Reading a nanobody interface on the ABC transporter protein HI_0663

The target is the ABC transporter domain of HI_0663, an uncharacterized ATP-binding protein from Haemophilus influenzae: VEIKDLHFSYSEEKPAITGLNLSILPNQLSVFVGKSGCGKSTLVSLLMGFNKAQQGEILFNGQNALNIDRTSFYQKVSLVSHSSYVFKGTLRENMTMAKIDATDEQIYACLEQVNLAQFVRDNGGLDMQLLSRGANLSGGQIQRLALARALLHNAELYIFDEATSNIDVESEEIILQFIQQFKQQKTIVMISHRLANAVNADCINVLDQGKLIEQGTHKELMEKQGAYAEMFQQ

The starting binder is a 116-residue nanobody: EVQLVESGGGLVQPGRSLTLSCAASGFPFSAAAMGWYRQAPGKQRELVAAIGGGLTNEADSVKGRFTISRDNAKNSIYLQMNSLRPEDTALYYCAASFFRGRFDYWGQGTQVTVSS

Predicted complex (target, then binder):
Amino acid sequence: VEIKDLHFSYSEEKPAITGLNLSILPNQLSVFVGKSGCGKSTLVSLLMGFNKAQQGEILFNGQNALNIDRTSFYQKVSLVSHSSYVFKGTLRENMTMAKIDATDEQIYACLEQVNLAQFVRDNGGLDMQLLSRGANLSGGQIQRLALARALLHNAELYIFDEATSNIDVESEEIILQFIQQFKQQKTIVMISHRLANAVNADCINVLDQGKLIEQGTHKELMEKQGAYAEMFQQ
Amino acid sequence: EVQLVESGGGLVQPGRSLTLSCAASGFPFSAAAMGWYRQAPGKQRELVAAIGGGLTNEADSVKGRFTISRDNAKNSIYLQMNSLRPEDTALYYCAASFFRGRFDYWGQGTQVTVSS
């Protein structure tokens, strides 16, 4: 993914992205960090095509994002966030939202990868009833279900938008372990408030007021003693 | 650009019905989860109903009275509100969720007032 001179404002007086230039390399973990209001959520919105940049361009494999068929785009890109919406119905029905023709074997394979398969078997299998908004699941179980749906979708680019916020330690560890294993086979973008999640990234991008101010590995950025190091030592 | 435009609000007597509509544009509508939120004066916004992948959720406060539906050909969702009560008076918002699991995009809202 190439981002070239990207500009976006929600209003004329509130610029959110101001001249952003960077590359997201394939089959790597790229982490975006920065203070609240630095442009992280806006960047996700622009990458997903939910908003259109006022200036500049985003290229997916050399092709301008505005020219990509939206159905093809969403088949190849998945967004995983810290909250996931769960519908009342069976676990199978909630999983098949990601892939309508999914077999039971494919669903269980994804549940195994996020350590939910045994829980599901213990609670009635794929016909297990889910309550509205996942009221009968923990926050960590909801998040692992969201990850399982993302795996069933089988995208090429995964965006983790604060996916480990507000969940228990066990579930966070499972998600982070999976991201580390997965990053060599898929392109992963992670938006995180937690700098601990950036330590093992292949590329850390520090945003401030809509601009890229630092870029590099954890080791390189700590040695520079700049904005990243200052935030990390707090 | 995501745009969500609500319509169909108004003043209605208790016990009557009303249908809200939301026209959506700027995203792959059929792949999104969509919902209706409402906010009464002095109260927090609450999710009233949501639809995605053929499944629906309704809040307990409206269960059995409100029904959400989707028309992919018109890029629209609807809220059929039956047996309206004065406590249903609120500003009703259309909302969308794109793979994030939360409703981050909102319309301007349409007012529903239920009074004698």
């Amino acid at each position: 993914v190439e981002i070239k001179d990207l500009h976006f404002s929600y209003s004329e007086e509130k610029p959110a992205i101001t001249g952003l230039n960077l590359s997201i390399l394939p089959n790597q973990l790229s982490v975006f960090v920065g203070k609240s209001g630095c442009g992280k959520s806006t960047l996700v919105s622009l990458l997903m095509g939910f908003n259109k940049a006022q200036q500049g361009e985003i290229l997916f494999n050399g092709q301008n994002a505005l020219n990509i068929d939206r159905t093809s785009f969403y088949q190849k890109v998945s967004l995983v966030s810290h909250s996931s919406y769960v519908f009342k119905g069976t676990l199978r029905e909630n999983m098949t939202m990601a892939k309508i023709d999914a077999t039971d074997e494919q669903i269980y394979a994804c549940l195994e990868q996020v350590n939910l398969a045994q829980f599901v078997r213990d609670n009635g299998g794929l016909d297990m009833q889910l309550l509205s908004r996942g009221a009968n699941l923990s926050g960590g179980q909801i998040q692992r279900l969201a990850l399982a749906r993302a795996l069933l979708h089988n995208a090429e680019l995964y965006i983790f938008d604060e996916a480990t916020s507000n969940i228990d330690v066990e579930s966070e560890e499972i998600i982070l372990q999976f991201i580390q294993q997965f990053k060599q086979q898929k392109t992963i973008v992670m938006i995180s408030h937690r700098l601990a999640n950036a330590v093992n990234a292949d590329c850390i991008n520090v945003l401030d007021q809509g601009k890229l101010i630092e870029q590099g590995t954890h080791k390189e950025l700590m040695e520079k003693q700049g904005a990243y190091a200052e935030m990390f030592q707090q | 650009e995501v745009q969500l435009v609500e319509s169909g609000g108004g003043l209605v007597q208790p016990g009557r019905s009303l249908t809200l509509s939301c026209a959506a544009s700027g995203f792959p509508f059929s792949a999104a989860a969509m919902g209706w939120y409402r906010q009464a004066p002095g109260k927090q916004r609450e999710l009233v109903a949501a639809i995605g992948g053929g499944l629906t959720n309704e809040a307990d406060s409206v269960k059995g009275r409100f029904t959400i539906s989707r028309d992919n050909a018109k890029n629209s969702i609807y809220l059929q509100m039956n047996s309206l009560r004065p406590e249903d008076t609120a500003l009703y918002y259309c909302a969308a969720s794109f793979f994030r699991g939360r409703f981050d995009y909102w319309g301007q809202g349409t007012q529903v007032t239920v009074s004698s």

The site centres on a target loop running from Ser81 to Lys88, which carries the aromatic Tyr85 and Phe87. Around it lie helical residues such as Tyr74, Met97 and Arg149, a strand from Val77 to Leu79, and loops bearing Phe50 and Ser132. Numbering is sequential along each chain and follows no antibody scheme. All structures and binding effects here are computed, not measured. Each round makes substitutions in the best design so far, the incumbent.

The starting nanobody has no reliable pose, so the contacts of its CDR3 residue Gly101 are unknown. Is the Gly101Asp variant a weaker or stronger partner for the target? Stronger, the prediction says, and it becomes the incumbent. Asp101 rests against target Ser83, and replacing a flexible glycine may help CDR3 settle.

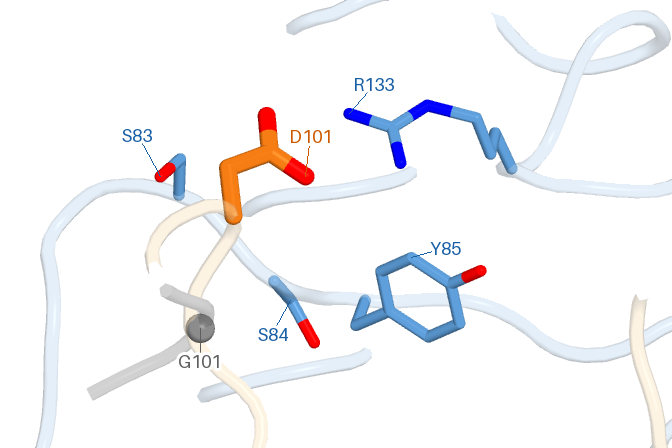
Gly101Asp near target Ser83 and Tyr85, with the old binder laid onto the new pose, the old residue gray, the new orange and the target's blue. Here and below, any dashes link polar atoms that lie close in one sampled model; some don't hold up in repeat predictions, and the text doesn't count them.

In CDR2, Asn57 hydrogen-bonds to target Tyr85, Ser132 and the backbone of Val86 and Lys88. In CDR3, Arg100 touches target Ser81 and forms a salt bridge with Asp161. How would Asn57Asp/Arg100Asn change the binder's engagement with the target? It greatly strengthens predicted engagement, and both substitutions are kept. Asp57 retains most of the old hydrogen bonds, while Asn100 pairs backbone to backbone with target Tyr85 and lies against Met97 and Arg149. Binder Phe99 gains target Met48 and Tyr74, suggesting a better-seated CDR3, though neither substitution can take sole credit.

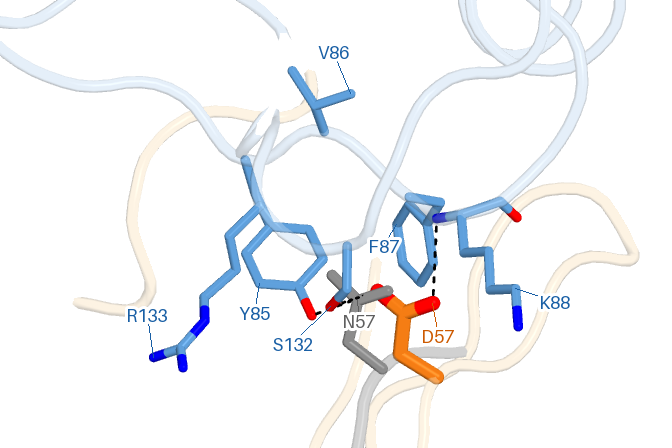
Asn57Asp with target Tyr85, Phe87, Lys88 and Ser132.

Phe103 in CDR3 leans on target Tyr85. Hypothetically, would Phe103Tyr make this binder worse at binding the target or better? Far worse, by prediction, so the incumbent stays. No dependable pose emerges to explain why, but the added hydroxyl may lack room or a partner.

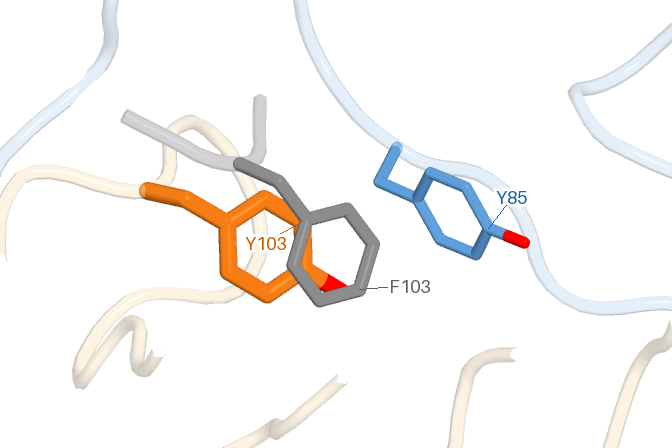
Phe103Tyr beside target Tyr85.

Pro28 in CDR1 touches target Arg70 and Tyr74, and binder Asp101 now hydrogen-bonds to target Ser81. Would Pro28Glu/Asp101Tyr disrupt binding? Yes, modelled binding weakens, and the pair is dropped. Glu28 bonds to target Thr71, while Tyr101 takes up the contacts with target Tyr85, Met97 and Arg149 that Asn100 makes in the incumbent. CDR3 seems to have shifted, and binder Asp57 and Phe99 both lose contacts.

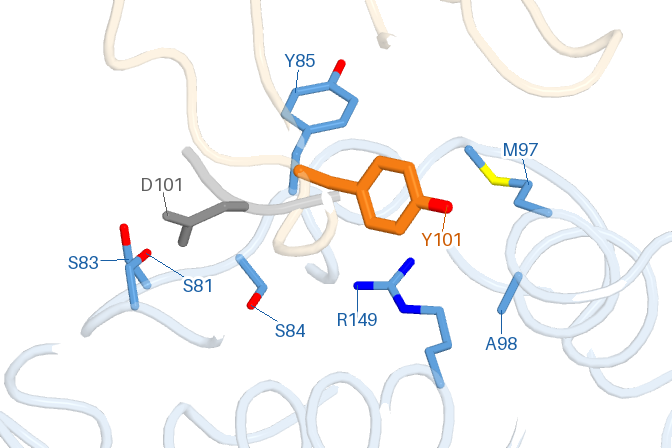
Asp101Tyr with target Ser81, Tyr85, Met97 and Arg149.

Gly26 in CDR1 makes no lasting contact, whereas Leu55 in CDR2 nestles against target Phe87, Glu93 and Met97. Assume Gly26Leu/Leu55Arg were introduced. Is binding predicted to drop? Yes, steeply, and neither is kept. The variant has no trustworthy pose. Arginine may suit that largely greasy patch poorly, or CDR1 may need its glycine.

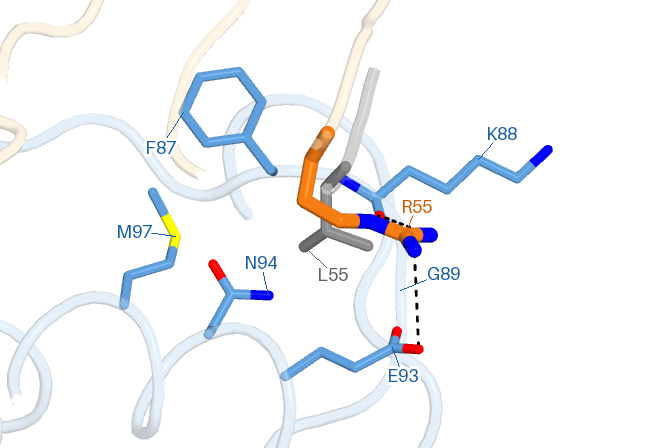
Leu55Arg with target Phe87, Glu93 and Met97.

Phe27 in CDR1 only grazes target Tyr74, while binder Phe99 sits among target Met48, Tyr74, Val77, Ser78 and Leu79. Is the Phe27Glu/Phe99Leu variant a weaker or stronger partner? Much weaker, as computed, and the incumbent stands. Glu27 forms a salt bridge with target Arg70, but Leu99 reaches only His153, and binder Val2 lets go of target Phe50. The new charge pair probably cannot repay the lost hydrophobic contact.

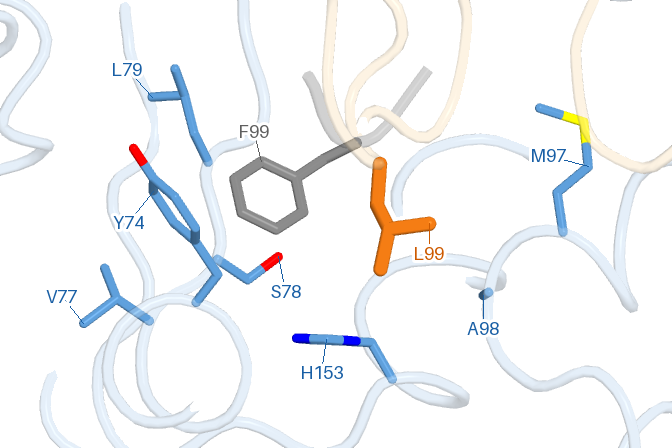
Phe99Leu with target Tyr74, Val77, Leu79 and His153.

Ile51 in CDR2 brushes target Phe87, and binder Phe103 still meets target Tyr85. How would Ile51Leu/Phe103Met change engagement? It sharply weakens predicted engagement, so both are discarded. With no reliable pose, contacts offer no explanation. A need for phenylalanine at 103 would fit the earlier tyrosine result, but Leu51 could also contribute.

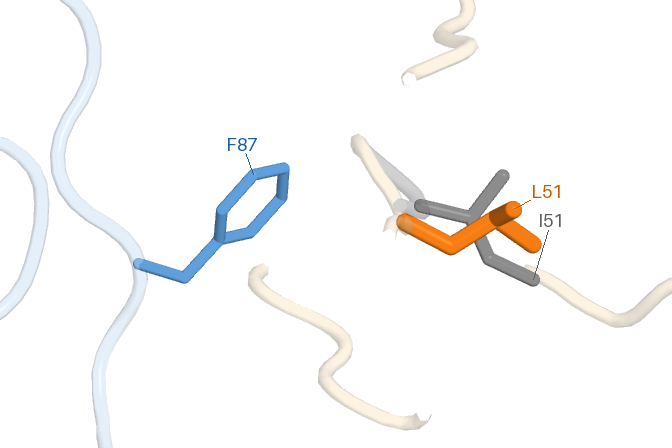
Ile51Leu beside target Phe87.

Binder Asn100 holds the backbone of target Tyr85 and touches Met97 and Arg149. Nearby in CDR3, Arg102 bonds to target His82 and the backbone of Ser83. Would Asn100Val/Arg102Ser make binding worse or better? Worse, in the model, leaving the incumbent in place. Val100 keeps only target Met97, and Ser102 bonds to target Ser81 instead. Losing the backbone pairings with the central loop is a plausible cause.

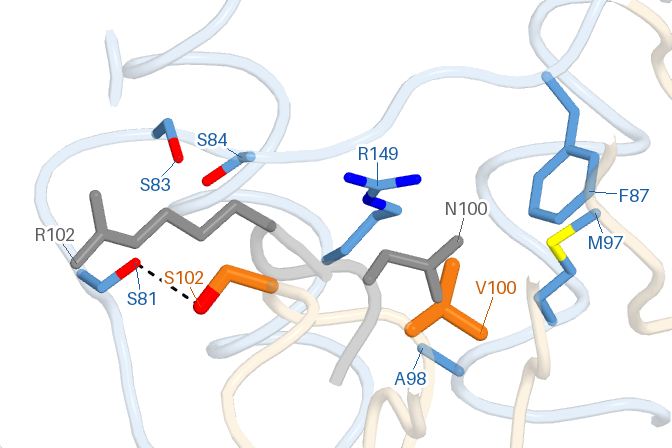
Asn100Val/Arg102Ser with target Ser81, Ser83, Met97 and Arg149.

Binder Phe99 occupies the patch around target Tyr74, and binder Asp101 bonds to target Ser81. Would Phe99Leu/Asp101Tyr disrupt binding? Yes, predicted binding suffers, and the pair is set aside. Leu99 again touches only target His153, and Tyr101 again moves onto target Tyr85, Met97 and Arg149. Binder Val2 and Pro28 lose contacts too, so the disturbance appears to spread beyond CDR3.

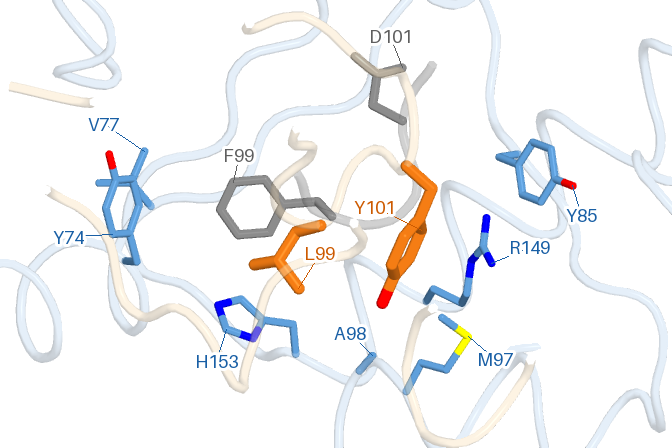
Phe99Leu/Asp101Tyr with target Tyr74, Tyr85, Arg149 and His153.

Binder Asp57 bonds to target Tyr85, Ser132 and the Lys88 backbone, while binder Asn100 meets target Tyr85, Met97 and Arg149. Assume Asp57Gln/Asn100Phe were introduced. Is binding predicted to drop? Yes, by a wide margin, and the incumbent holds. Gln57 merely touches target Phe87. Phe100 preserves the backbone bond to Tyr85 but loses Arg149. The longer, neutral glutamine probably fits the polar site poorly, although its effect is not isolated.

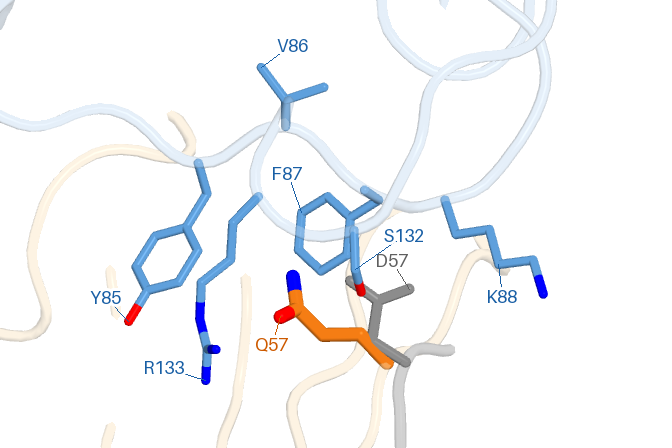
Asp57Gln with target Tyr85, Phe87, Lys88 and Ser132.

Binder Asp101 bonds to both the side chain and backbone of target Ser81. Is the Asp101Ser variant a weaker or stronger partner? Apparently neither: the prediction is about level, and aspartate stays. Ser101 only skims target Ser81 and Ser83 to Tyr85, which suggests that those hydrogen bonds bring little net benefit, perhaps because water serves as well.

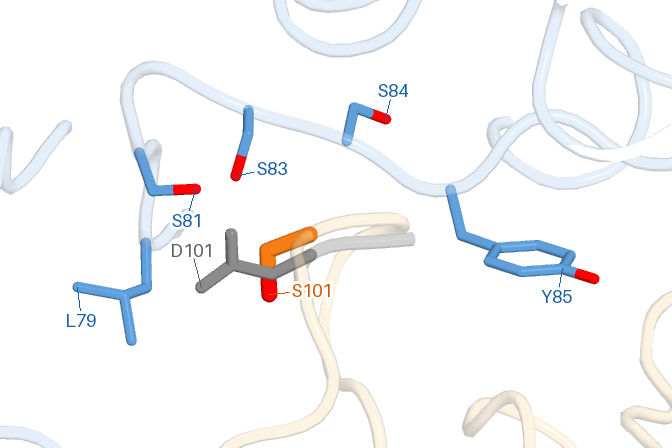
Asp101Ser with target Ser81, Ser83, Ser84 and Tyr85.

Besides making its hydrogen bonds, binder Asp57 fits against target Phe87, Lys88 and Ser132. How would Asp57Tyr change engagement? It greatly weakens modelled engagement and is not kept. No convincing pose remains. A bulky ring likely cannot stand in for a compact carboxylate here.

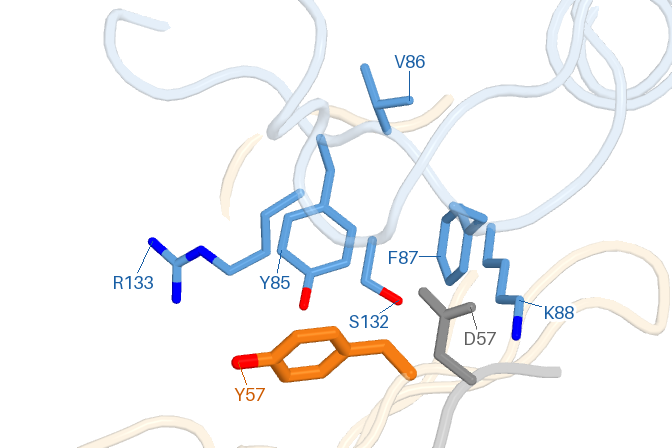
Asp57Tyr with target Tyr85, Phe87, Lys88 and Ser132.

Binder Asn100 and Phe103 both engage target Tyr85, by backbone bonding and by packing respectively. Would Asn100Gly/Phe103Leu make binding worse or better? Worse, as computed, so the incumbent remains. The Gly100 backbone bonds to target Arg149, but Leu103 finds no stable partner, and binder Pro28, Leu55 and Asp57 shed contacts. The smaller residues may leave the interface looser.

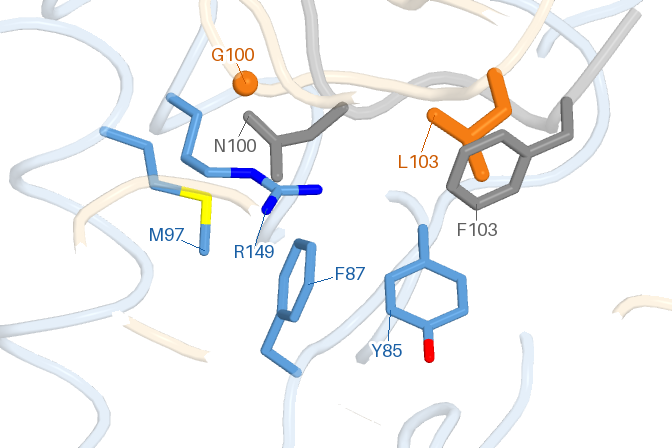
Asn100Gly/Phe103Leu with target Tyr85, Met97 and Arg149.

In the incumbent, Asn100 lies against target Met97 and Arg149. Would Asn100Gly alone disrupt binding? Yes, predicted binding falls, and asparagine stays. Gly100 makes backbone bonds to target Tyr85 and Arg149, yet neighbouring Phe99 loses target Met48, Tyr74 and Val77. The asparagine may therefore help hold CDR3 in a shape that seats Phe99.

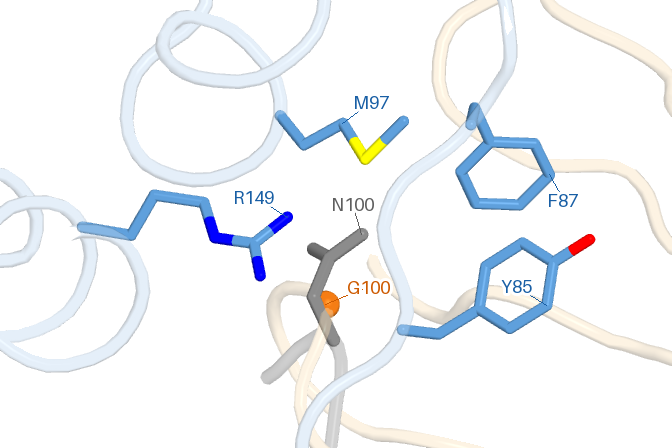
Asn100Gly with target Tyr85, Met97 and Arg149.

Binder Asp101 bonds to target Ser81, and binder Arg102 to target His82 and Ser83. Assume Asp101Gly/Arg102Pro were introduced. Is binding predicted to drop? No, it is predicted to rise, and this variant becomes the incumbent. Gly101 lightly brushes the central loop, and Pro102 rests on target Ser81 and His82. The hydrogen bonds are gone, so contacts alone do not explain the gain. Glycine followed by proline may favor a turn that suits this surface.

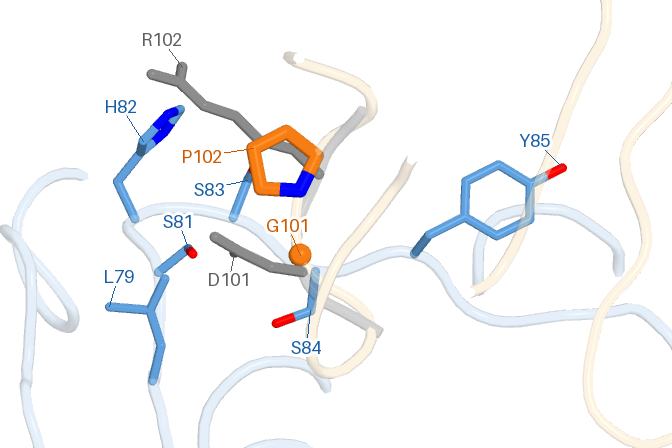
Asp101Gly/Arg102Pro with target Ser81, His82 and Ser83.

Binder Phe99 now contacts target Met48, Tyr74, Ser78, Leu79 and His153, and binder Asn100 bonds to target Tyr85 and Arg149. Is the Phe99Gly/Asn100Leu variant a weaker or stronger partner? Far weaker, by prediction, and it is dropped. Gly99 offers only a backbone bond to target Ser78, while Leu100 touches target Met97, Ala98 and Arg149 without hydrogen bonding. Losing both the ring and the polar links is the likely cost.

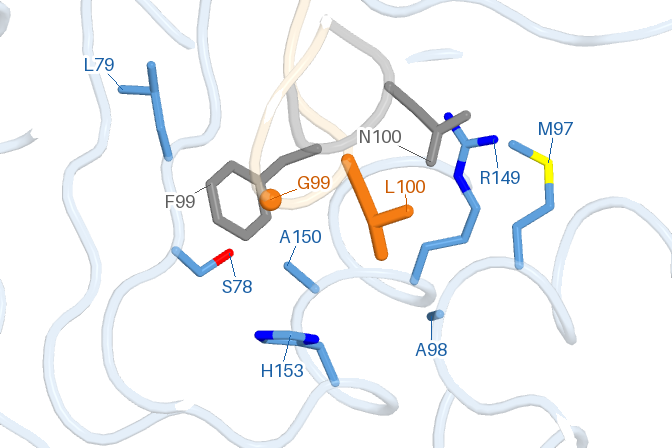
Phe99Gly/Asn100Leu with target Ser78, Met97, Arg149 and His153.

The best design overall carries Asn57Asp/Arg100Asn/Arg102Pro, has glycine back at 101, and is predicted to bind far better than the start: EVQLVESGGGLVQPGRSLTLSCAASGFPFSAAAMGWYRQAPGKQRELVAAIGGGLTDEADSVKGRFTISRDNAKNSIYLQMNSLRPEDTALYYCAASFFNGPFDYWGQGTQVTVSS

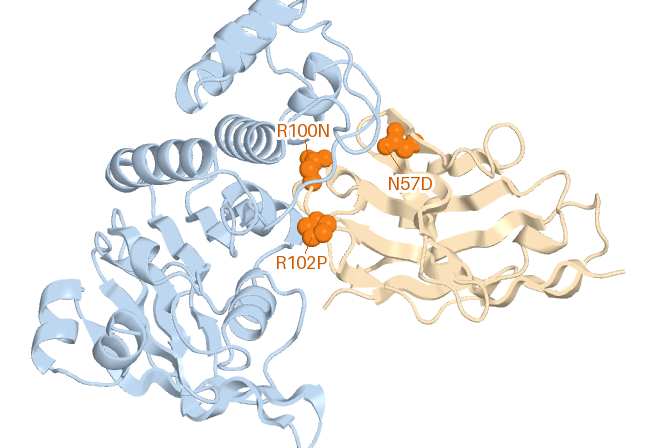
The final complex, with the target pale blue, the binder pale orange and the side chains that differ from the start as orange spheres.

The predictions favor a binder that surrounds target Tyr85 and Phe87. Compact, polar Asp57 supplies hydrogen bonds there, while binder Ala33, Leu47, Ala50, Leu55 and Phe103 supply nonpolar surface. In CDR3 they favor phenylalanine at 99 for the patch around target Met48 and Tyr74, and asparagine at 100 for the Tyr85 backbone and Arg149. Position 101 accepts small residues depending on context, with glycine doing best when paired with Pro102. At the edges, binder Val2, Phe98 and Tyr105 cover target Phe50, though they are never varied, and binder Pro28 meets target Arg70 and Tyr74.

The clearest things to avoid, each tested alone, are tyrosine at binder position 57 or 103 and glycine at 100. Paired substitutions also argue, less directly, against shrinking Phe99, removing the ring at 103, or placing a hydrophobic side chain at 100, tyrosine at 101 or arginine at 55. Throughout, the predictions favor keeping the aromatic contacts and backbone pairing intact over adding a stray hydrogen bond or salt bridge.